# Shaping a minibinder to the surface of a 4Fe-4S dicluster protein

A surface made largely of loops poses a mixed chemical problem. Its exposed backbone groups can form hydrogen bonds, while hydrophobic and charged side chains lie close by, and a binder that displaces water from them must offer suitable partners in return. Such a site, with loops running between short helices, occurs on the target considered here, a 4Fe-4S dicluster domain-containing protein from the TACK group of archaea.

Target sequence: MFKIDRELSDKSNILEQRVLIYDPRKCSGCMYCMIACSFHHYGIIDLNKAFLHVYEDEEKPGSFINIFCTHCEYPACEAACPAEPKAITKDPDSGIVKIDKLRCIGCRSCIYACPNSIPFFDETYDTCVKCDFCNGDPICAKYCSTGALRVVSREEAKEIVEVLFTERGD

Starting binder: GFKKDKRYHYFFKNIAKQNAKFLKILSKKYPKKKNSKYFKKLKKLAKKFLKYDKKLDKGKFTKKDYKKGYKTYYKLIIVLQIISKI

Predicted structure:
């Protein structure tokens, strides 16, 4: 059966790509992921300049929501970018989606295209900026004190979801 | 309970160590400001944070300590933002 071998070969690089996962059961709401992110990218601590966002769930006090870039398989932000050449590209090997500030024209289309509104306009650069996965070594996961935010392979992420779904008996 | 929730153990223990390291980095980066009112407030808040870490280690951490600990941490974040922007 050539289907399995060929499809596994074609998809093996994608399954090895690294992604963030978030376990809200472990999050204490300390926001150190945001602190580390802004300090790493700007040399200042400013929660409004962090590329991910933690906030308390108003309907479930003591529980926290974390919104971060998933470096999508088919990035809406890249598709929406009108620059030529595009300012937003996905690296085919790492899967990292980045904005090139030199190519960005500041139109903000990527902000509206992203379902999580991860890109934002930064007046310092007059361009949009977004999470760049710290070039493969995300600082946010490194400084997550509880392990709520972790870096795993895309394959492991799928396995974690499958196990949780099976254990719930849905 | 609060005493058994590993989230609070990781938060106070690891963050207390990271805050101490970060205070050294800021003191080096802003040497003219190390005696300012903001650095003094940062050091005071950081010491309170270490107090909660010690209470956790001794099994004496309460729900009241939890609420105070988060209030202390939010104040610490505000002071950090001020120092980092000046």
């Amino acid at each position: 059966m050539f289907k399995i071998d060929r499809e596994l070969s074609d998809k093996s690089n994608i399954l090895e790509q690294r992604v963030l996962i978030y376990d809200p059961r472990k999050c204490s709401g300390c926001m150190y992921c945001m602190i580390a992110c802004s300090f790493h990218h700007y040399g200042i601590i400013d929660l409004n300049k962090a590329f991910l966002h933690v906030y308390e769930d108003e309907e479930k006090p003591g529980s926290f929501i974390n919104i971060f870039c998933t470096h999508c398989e088919y990035p809406a932000c890249e598709a929406a970018c009108p620059a030529e050449p595009k300012a937003i590209t996905k690296d085919p090997d790492s899967g990292i989606v980045k904005i090139d500030k030199l190519r960005c024209i500041g139109c903000r289309s990527c902000i509206y295209a992203c379902p999580n509104s991860i890109p934002f306009f930064d007046e310092t650069y007059d361009t949009c900026v977004k999470c760049d996965f710290c070039n493969g070594d995300p600082i946010c996961a490194k400084y997550c004190s509880t392990g709520a935010l972790r870096v795993v392979s895309r394959e492991e992420a799928k396995e974690i979801v499958e196990v949780l779904f099976t254990e719930r008996g849905d | 309970g609060f005493k058994k929730d590993k989230r609070y153990h990781y938060f106070f223990k690891n963050i207390a160590k990271q805050n101490a390291k970060f205070l050294k980095i800021l003191s080096k980066k802003y040497p003219k400001k190390k005696n300012s009112k903001y650095f003094k407030k940062l050091k005071k808040l950081a010491k309170k944070f270490l107090k909660y870490d010690k209470k956790l280690d001794k099994g004496k951490f309460t729900k009241k300590d939890y609420k105070k600990g988060y209030k202390t941490y939010y104040k610490l974040i505000i002071v950090l933002q001020i120092i980092s922007k000046i």

Every structure and effect described here is a prediction, and none rests on a binding measurement. The binder has 86 residues and meets the target through helices 1 and 3. Each step alters the parent sequence, meaning the best design up to that point, and is compared with it.

## Step 1: F22W

F22W, in helix 1, scores above the starting design. The phenylalanine rests against target F39 and I45. Tryptophan keeps both and extends to target Y32, I35, A36 and Y143, while binder L26 comes into contact with I45. The larger indole ring appears to cover a hydrophobic and aromatic patch that the phenyl ring only partly reaches. W22 enters the parent sequence.

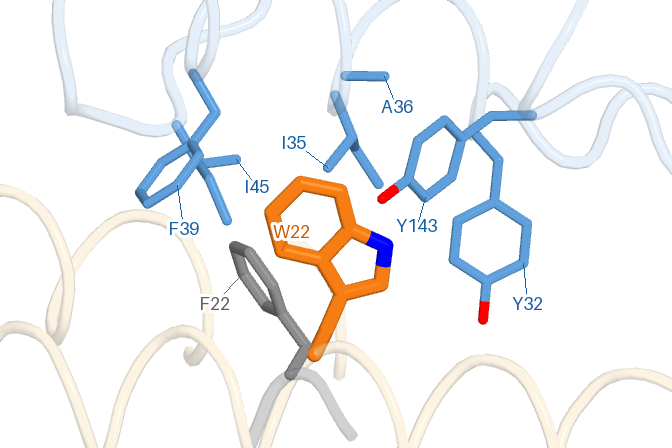
F22W beside target Y32, I35, A36, F39, I45 and Y143, with the old side chain gray, the new one orange and target residues blue. Only one of the repeated predictions is pictured each time, with dashes for its possible hydrogen bonds; some don't hold up in repeat predictions, and the text doesn't count them.

## Step 2: Q81L

The predicted effect of Q81L, in helix 3, is negative. The glutamine lies against target I45 and D46 and hydrogen-bonds to the backbone of L47. The variant yields no reliable model of the complex and is dropped. A leucine side chain cannot make that bond, so it may leave a backbone group covered but unpaired.

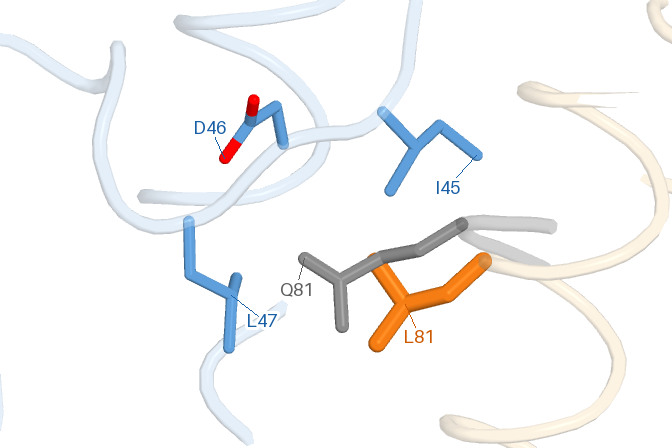
Q81L with target I45, D46 and L47.

## Step 3: L26Y

L26Y, in helix 1, is disfavored by the calculation. In the parent sequence, the leucine touches target F39 and I45, the same patch that binder W22 occupies. With tyrosine, the binder's placement becomes uncertain. A second large ring may crowd this corner, and L26 stays.

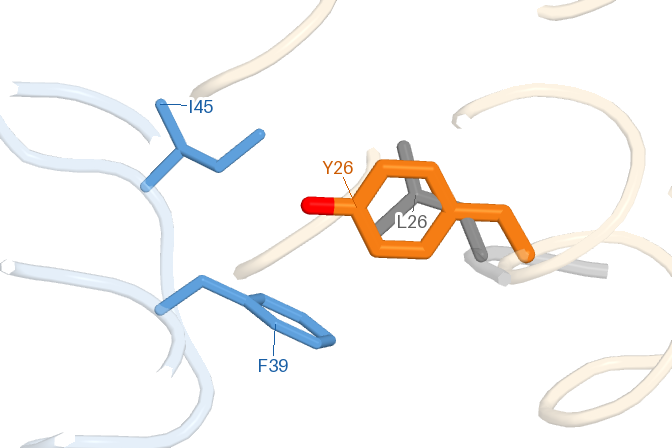
L26Y with target F39 and I45.

## Step 4: L80I/K85R

L80I/K85R, both in helix 3, scores far below the parent sequence. Binder L80 contacts target I45, while K85 lies along I44 and D46 and forms a salt bridge with the latter. Isoleucine branches closer to the helix backbone, and arginine carries its positive charge on a broader group. No dependable complex emerges, and the loss cannot be assigned to either change. Neither is kept.

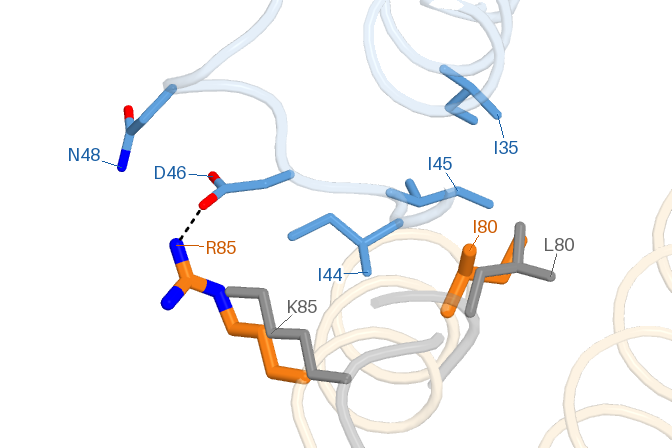
L80I/K85R with target I35, I44, I45, D46 and N48.

## Step 5: Y10F

Y10F, in helix 1, scores about level with the parent sequence. Both rings touch target T146, suggesting that the hydroxyl adds little. Elsewhere, binder Y8 gains contact with target G62, and binder Y70 loses its hydrogen bond to the backbone of target S28. The parent sequence is unchanged.

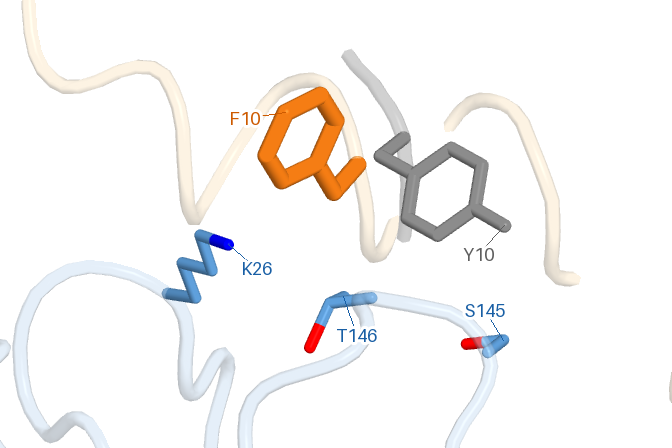
Y10F with target K26, S145 and T146.

## Step 6: K85F

K85F is strongly disfavored by the calculation. Lysine offers a hydrocarbon stem to target I44 and a charged tip to D46. Phenylalanine could supply the hydrophobic surface but not the salt bridge, a plausible reason why the binder finds no well-defined position. The change is discarded.

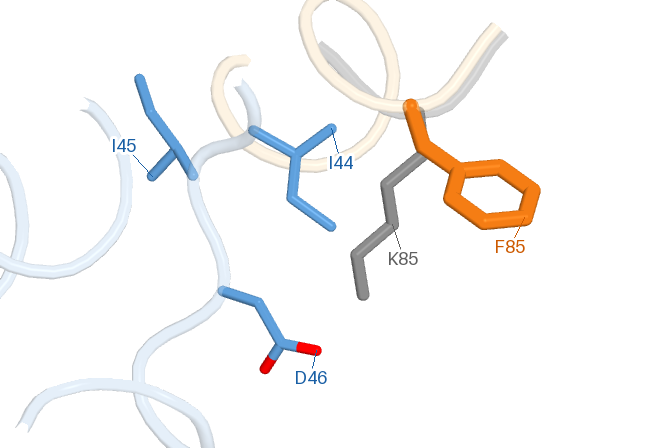
K85F with target I44, I45 and D46.

## Step 7: S84A

For S84A, in helix 3, the predicted effect is large and negative. The serine sits against target I44 and I45 and hydrogen-bonds to the I45 backbone. Alanine lacks only the hydroxyl, yet the complex can no longer be modelled with confidence. This points to the hydrogen bond as an anchor on the loop, and serine is retained.

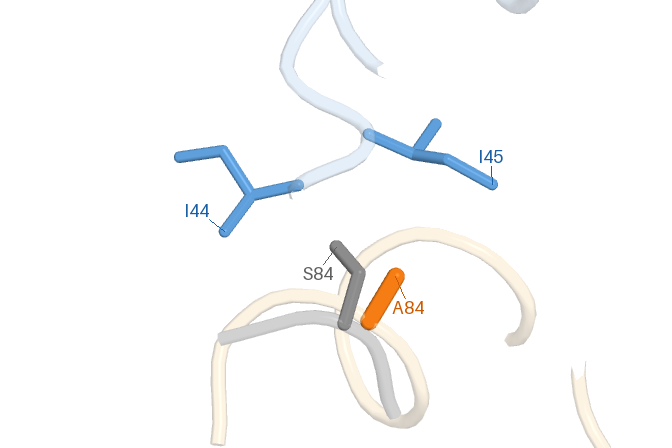
S84A with target I44 and I45.

## Step 8: R7Q/Q18R

R7Q/Q18R, both in helix 1, scores below the parent sequence. Binder R7 touches target R25 and hydrogen-bonds to the backbone of G62, while Q18 rests on target Y32. The pair moves a positive charge along the helix, but the resulting model is too uncertain to show which change matters. Both are set aside.

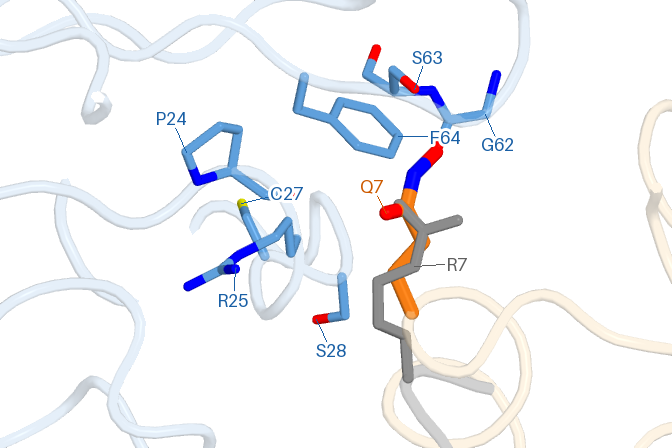
R7Q with target R25, G62 and nearby residues.

## Step 9: K85L

K85L falls far below the parent sequence. Like phenylalanine, leucine has no charge to pair with target D46, and it too gives no trustworthy complex. Hydrophobic contact with I44 seems insufficient by itself. The arginine variant keeps the charge and also scores poorly, though its accompanying change clouds that comparison. K85 remains.

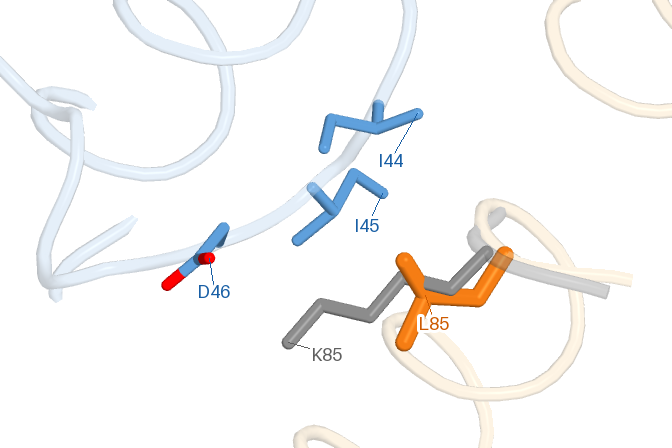
K85L with target I44, I45 and D46.

## Step 10: Y10D

The predicted effect of Y10D is roughly neutral. The short, charged aspartate gives up the ring's contact with target T146 and finds no lasting partner. That contact evidently contributes little, and the change is not adopted.

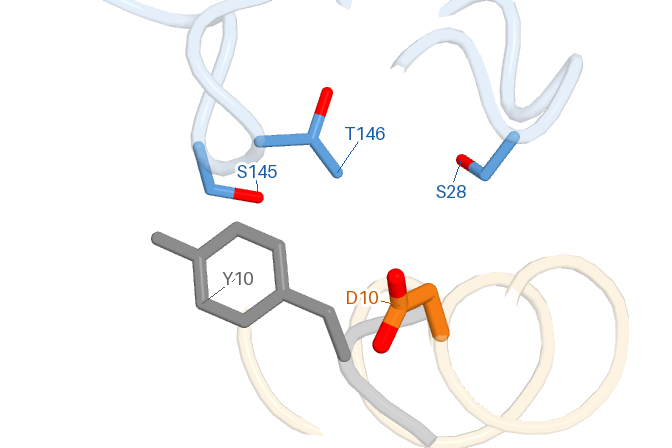
Y10D with target S28, S145 and T146.

## Step 11: Y74F/Q81L

Y74F/Q81L, in helix 3, is heavily disfavored. Binder Y74 lies against target M31, and Q81 bonds to the L47 backbone. The pair removes a polar group at each position and leaves the binding geometry unresolved. Q81L is already unfavorable alone. The steeper drop hints at a further cost from Y74F, which is not tested separately. Neither carries forward.

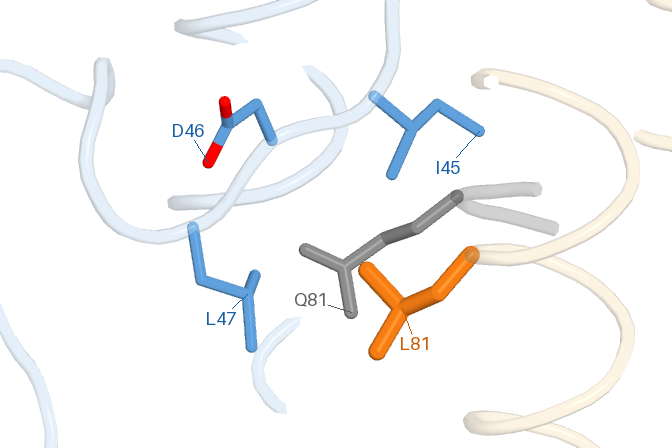
Q81L with target I45, D46 and L47.

## Step 12: N19Q/L80E

N19Q/L80E has a negative predicted effect. Binder N19, in helix 1, hydrogen-bonds to target Y32, and L80 touches I45. The longer glutamine could misalign the bond, and glutamate could bring an unpaired charge against a hydrophobic surface. Without a credible model of the complex, both explanations remain conjecture. The parent sequence stands.

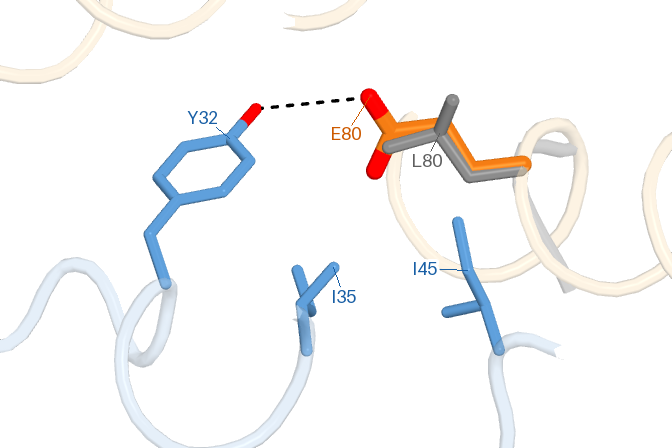
L80E with target Y32, I35 and I45.

## Step 13: Y10L

With Y10L, the calculation shows little difference. Leucine loses the contact with target T146 and makes no persistent new one. Aromatic, acidic and aliphatic residues thus fare alike here, as expected of a peripheral position. Tyrosine stays.

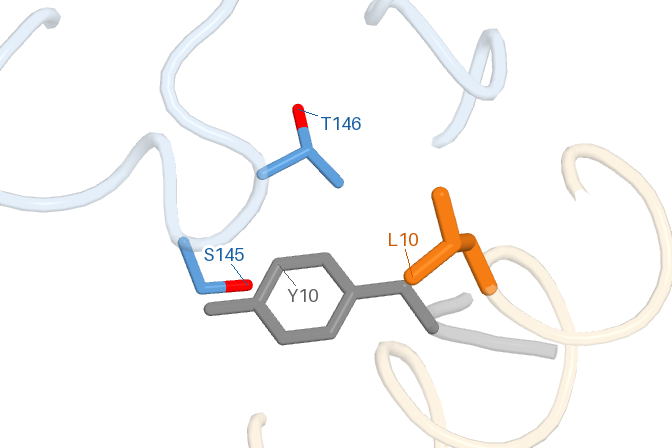
Y10L with target S145 and T146.

## Step 14: R7Q/L80M

R7Q/L80M scores far above the parent sequence. Q7 lacks the arginine's hydrogen bond to target G62 and only grazes R25. M80 keeps the contact with target I45 and also reaches Y32. Along helix 1, binder N14 gains contact with target T146, and binder I15 with target C30.

Flexible, unbranched methionine may fit this hydrophobic surface better than leucine, and removing a positive charge beside R25 may ease repulsion. Neither change is tested alone, and R7Q also belongs to the unfavorable pair in step 8, so the gain is credited to the combination. Both join the parent sequence.

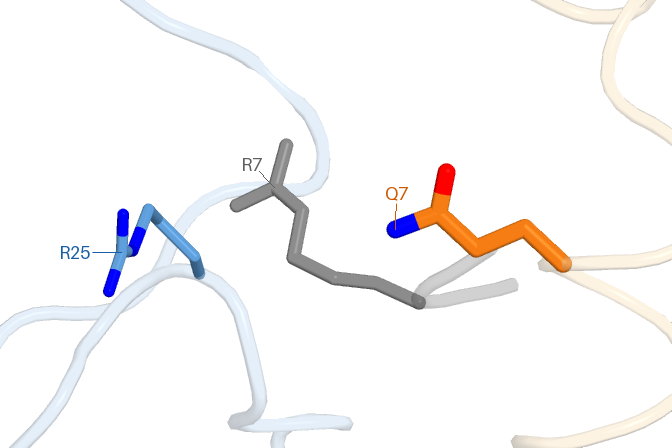
R7Q with target R25, the old binder superimposed on the new pose.

## Step 15: S84T

S84T is disfavored by the calculation. Threonine preserves the contacts with target I44 and I45 and the bond to the I45 backbone, and it additionally touches F39. Binder N14, however, loses contact with target T146. The extra methyl group may shift the binder, but the contacts give no clear explanation. Serine is kept.

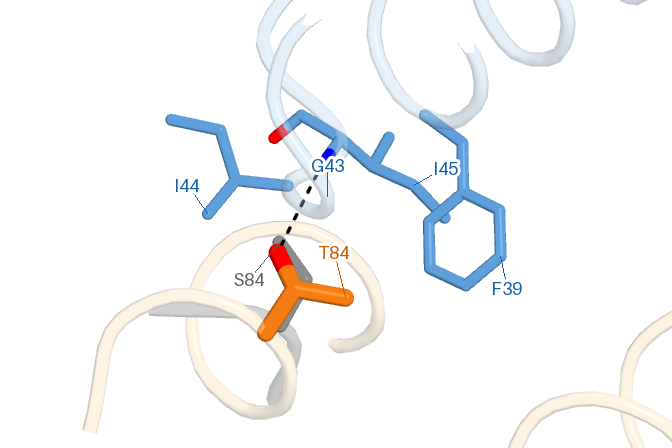
S84T with target F39, G43, I44 and I45.

## Step 16: Y73N

The predicted effect of Y73N, in helix 3, is positive. The tyrosine lies against target C30 and Y32 and hydrogen-bonds to the C30 backbone, whereas asparagine merely brushes C30. New contacts form between binder I15 and target S28, binder Y70 and target G29, and binder I77 and target M31. Meanwhile, binder W22 and M80 lose touch with target I45.

Removing the bulky ring may let both helices settle closer to the target loop from S28 to M31, outweighing the lost bond. N73 is carried forward.

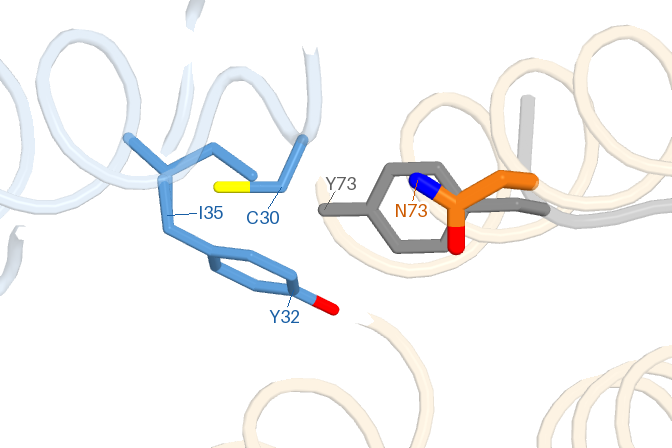
Y73N with target C30, Y32 and I35.

## Step 17: Y10R/S84T

Y10R/S84T scores about the same as the parent sequence. R10 leaves target T146 and has only a glancing contact with R25. T84 again keeps the backbone bond to I45 and adds F39. Binder N14 gains a hydrogen bond to target S28 and M80 regains I45, while I15 loses S28.

The penalty seen in step 15 is not apparent, but both the background and position 10 differ, so the reason is unclear. Neither change is adopted.

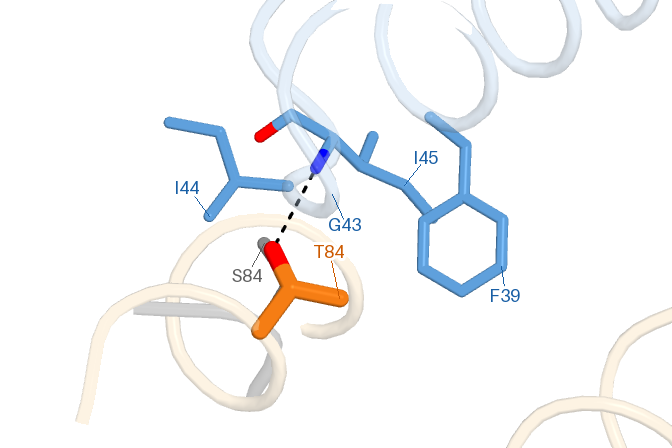
S84T with target F39, G43, I44 and I45.

## The resulting design

The best design, reached in step 16, carries R7Q/F22W/Y73N/L80M. It scores far above the starting binder, and its interface is predicted with confidence.

Final sequence: GFKKDKQYHYFFKNIAKQNAKWLKILSKKYPKKKNSKYFKKLKKLAKKFLKYDKKLDKGKFTKKDYKKGYKTNYKLIIVMQIISKI

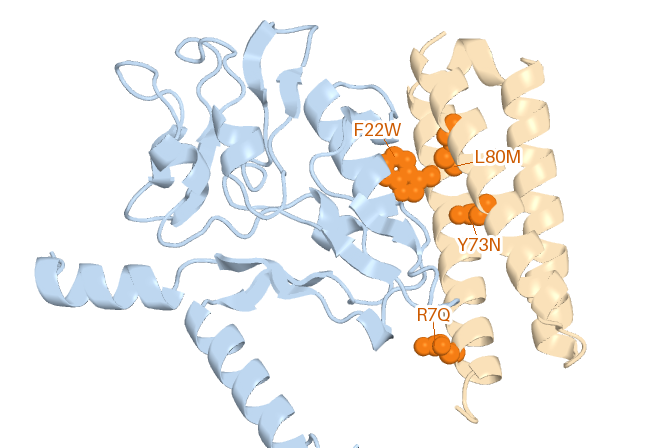
The whole final complex, with the target pale blue, the binder pale orange and side chains that differ from the start as orange spheres.

## What this target asks of a binder

The predictions favor a large aromatic residue at binder position 22, where tryptophan spans target Y32, I35, A36, F39 and Y143. Aliphatic side chains surround it: I25, L26, I77 and M80, the last supported only together with Q7. Binder N19 adds a hydrogen bond to target Y32.

At the target loop from I44 to L47, the calculations favor specific polar partners: glutamine at binder position 81 for the L47 backbone, a small hydroxyl residue at 84 (preferably serine) for the I45 backbone, and lysine at 85 for D46. Near the target loop from S28 to M31, they prefer asparagine to tyrosine at 73, with binder F11, I15, Y70 and Y74 supplying contacts that are not tested individually. Position 10 tolerates varied chemistry.

The changes to avoid, according to these predictions, are nonpolar replacements at 81, 84 and 85 and a tyrosine at 26. Added contact alone is no guarantee of a better design on this surface.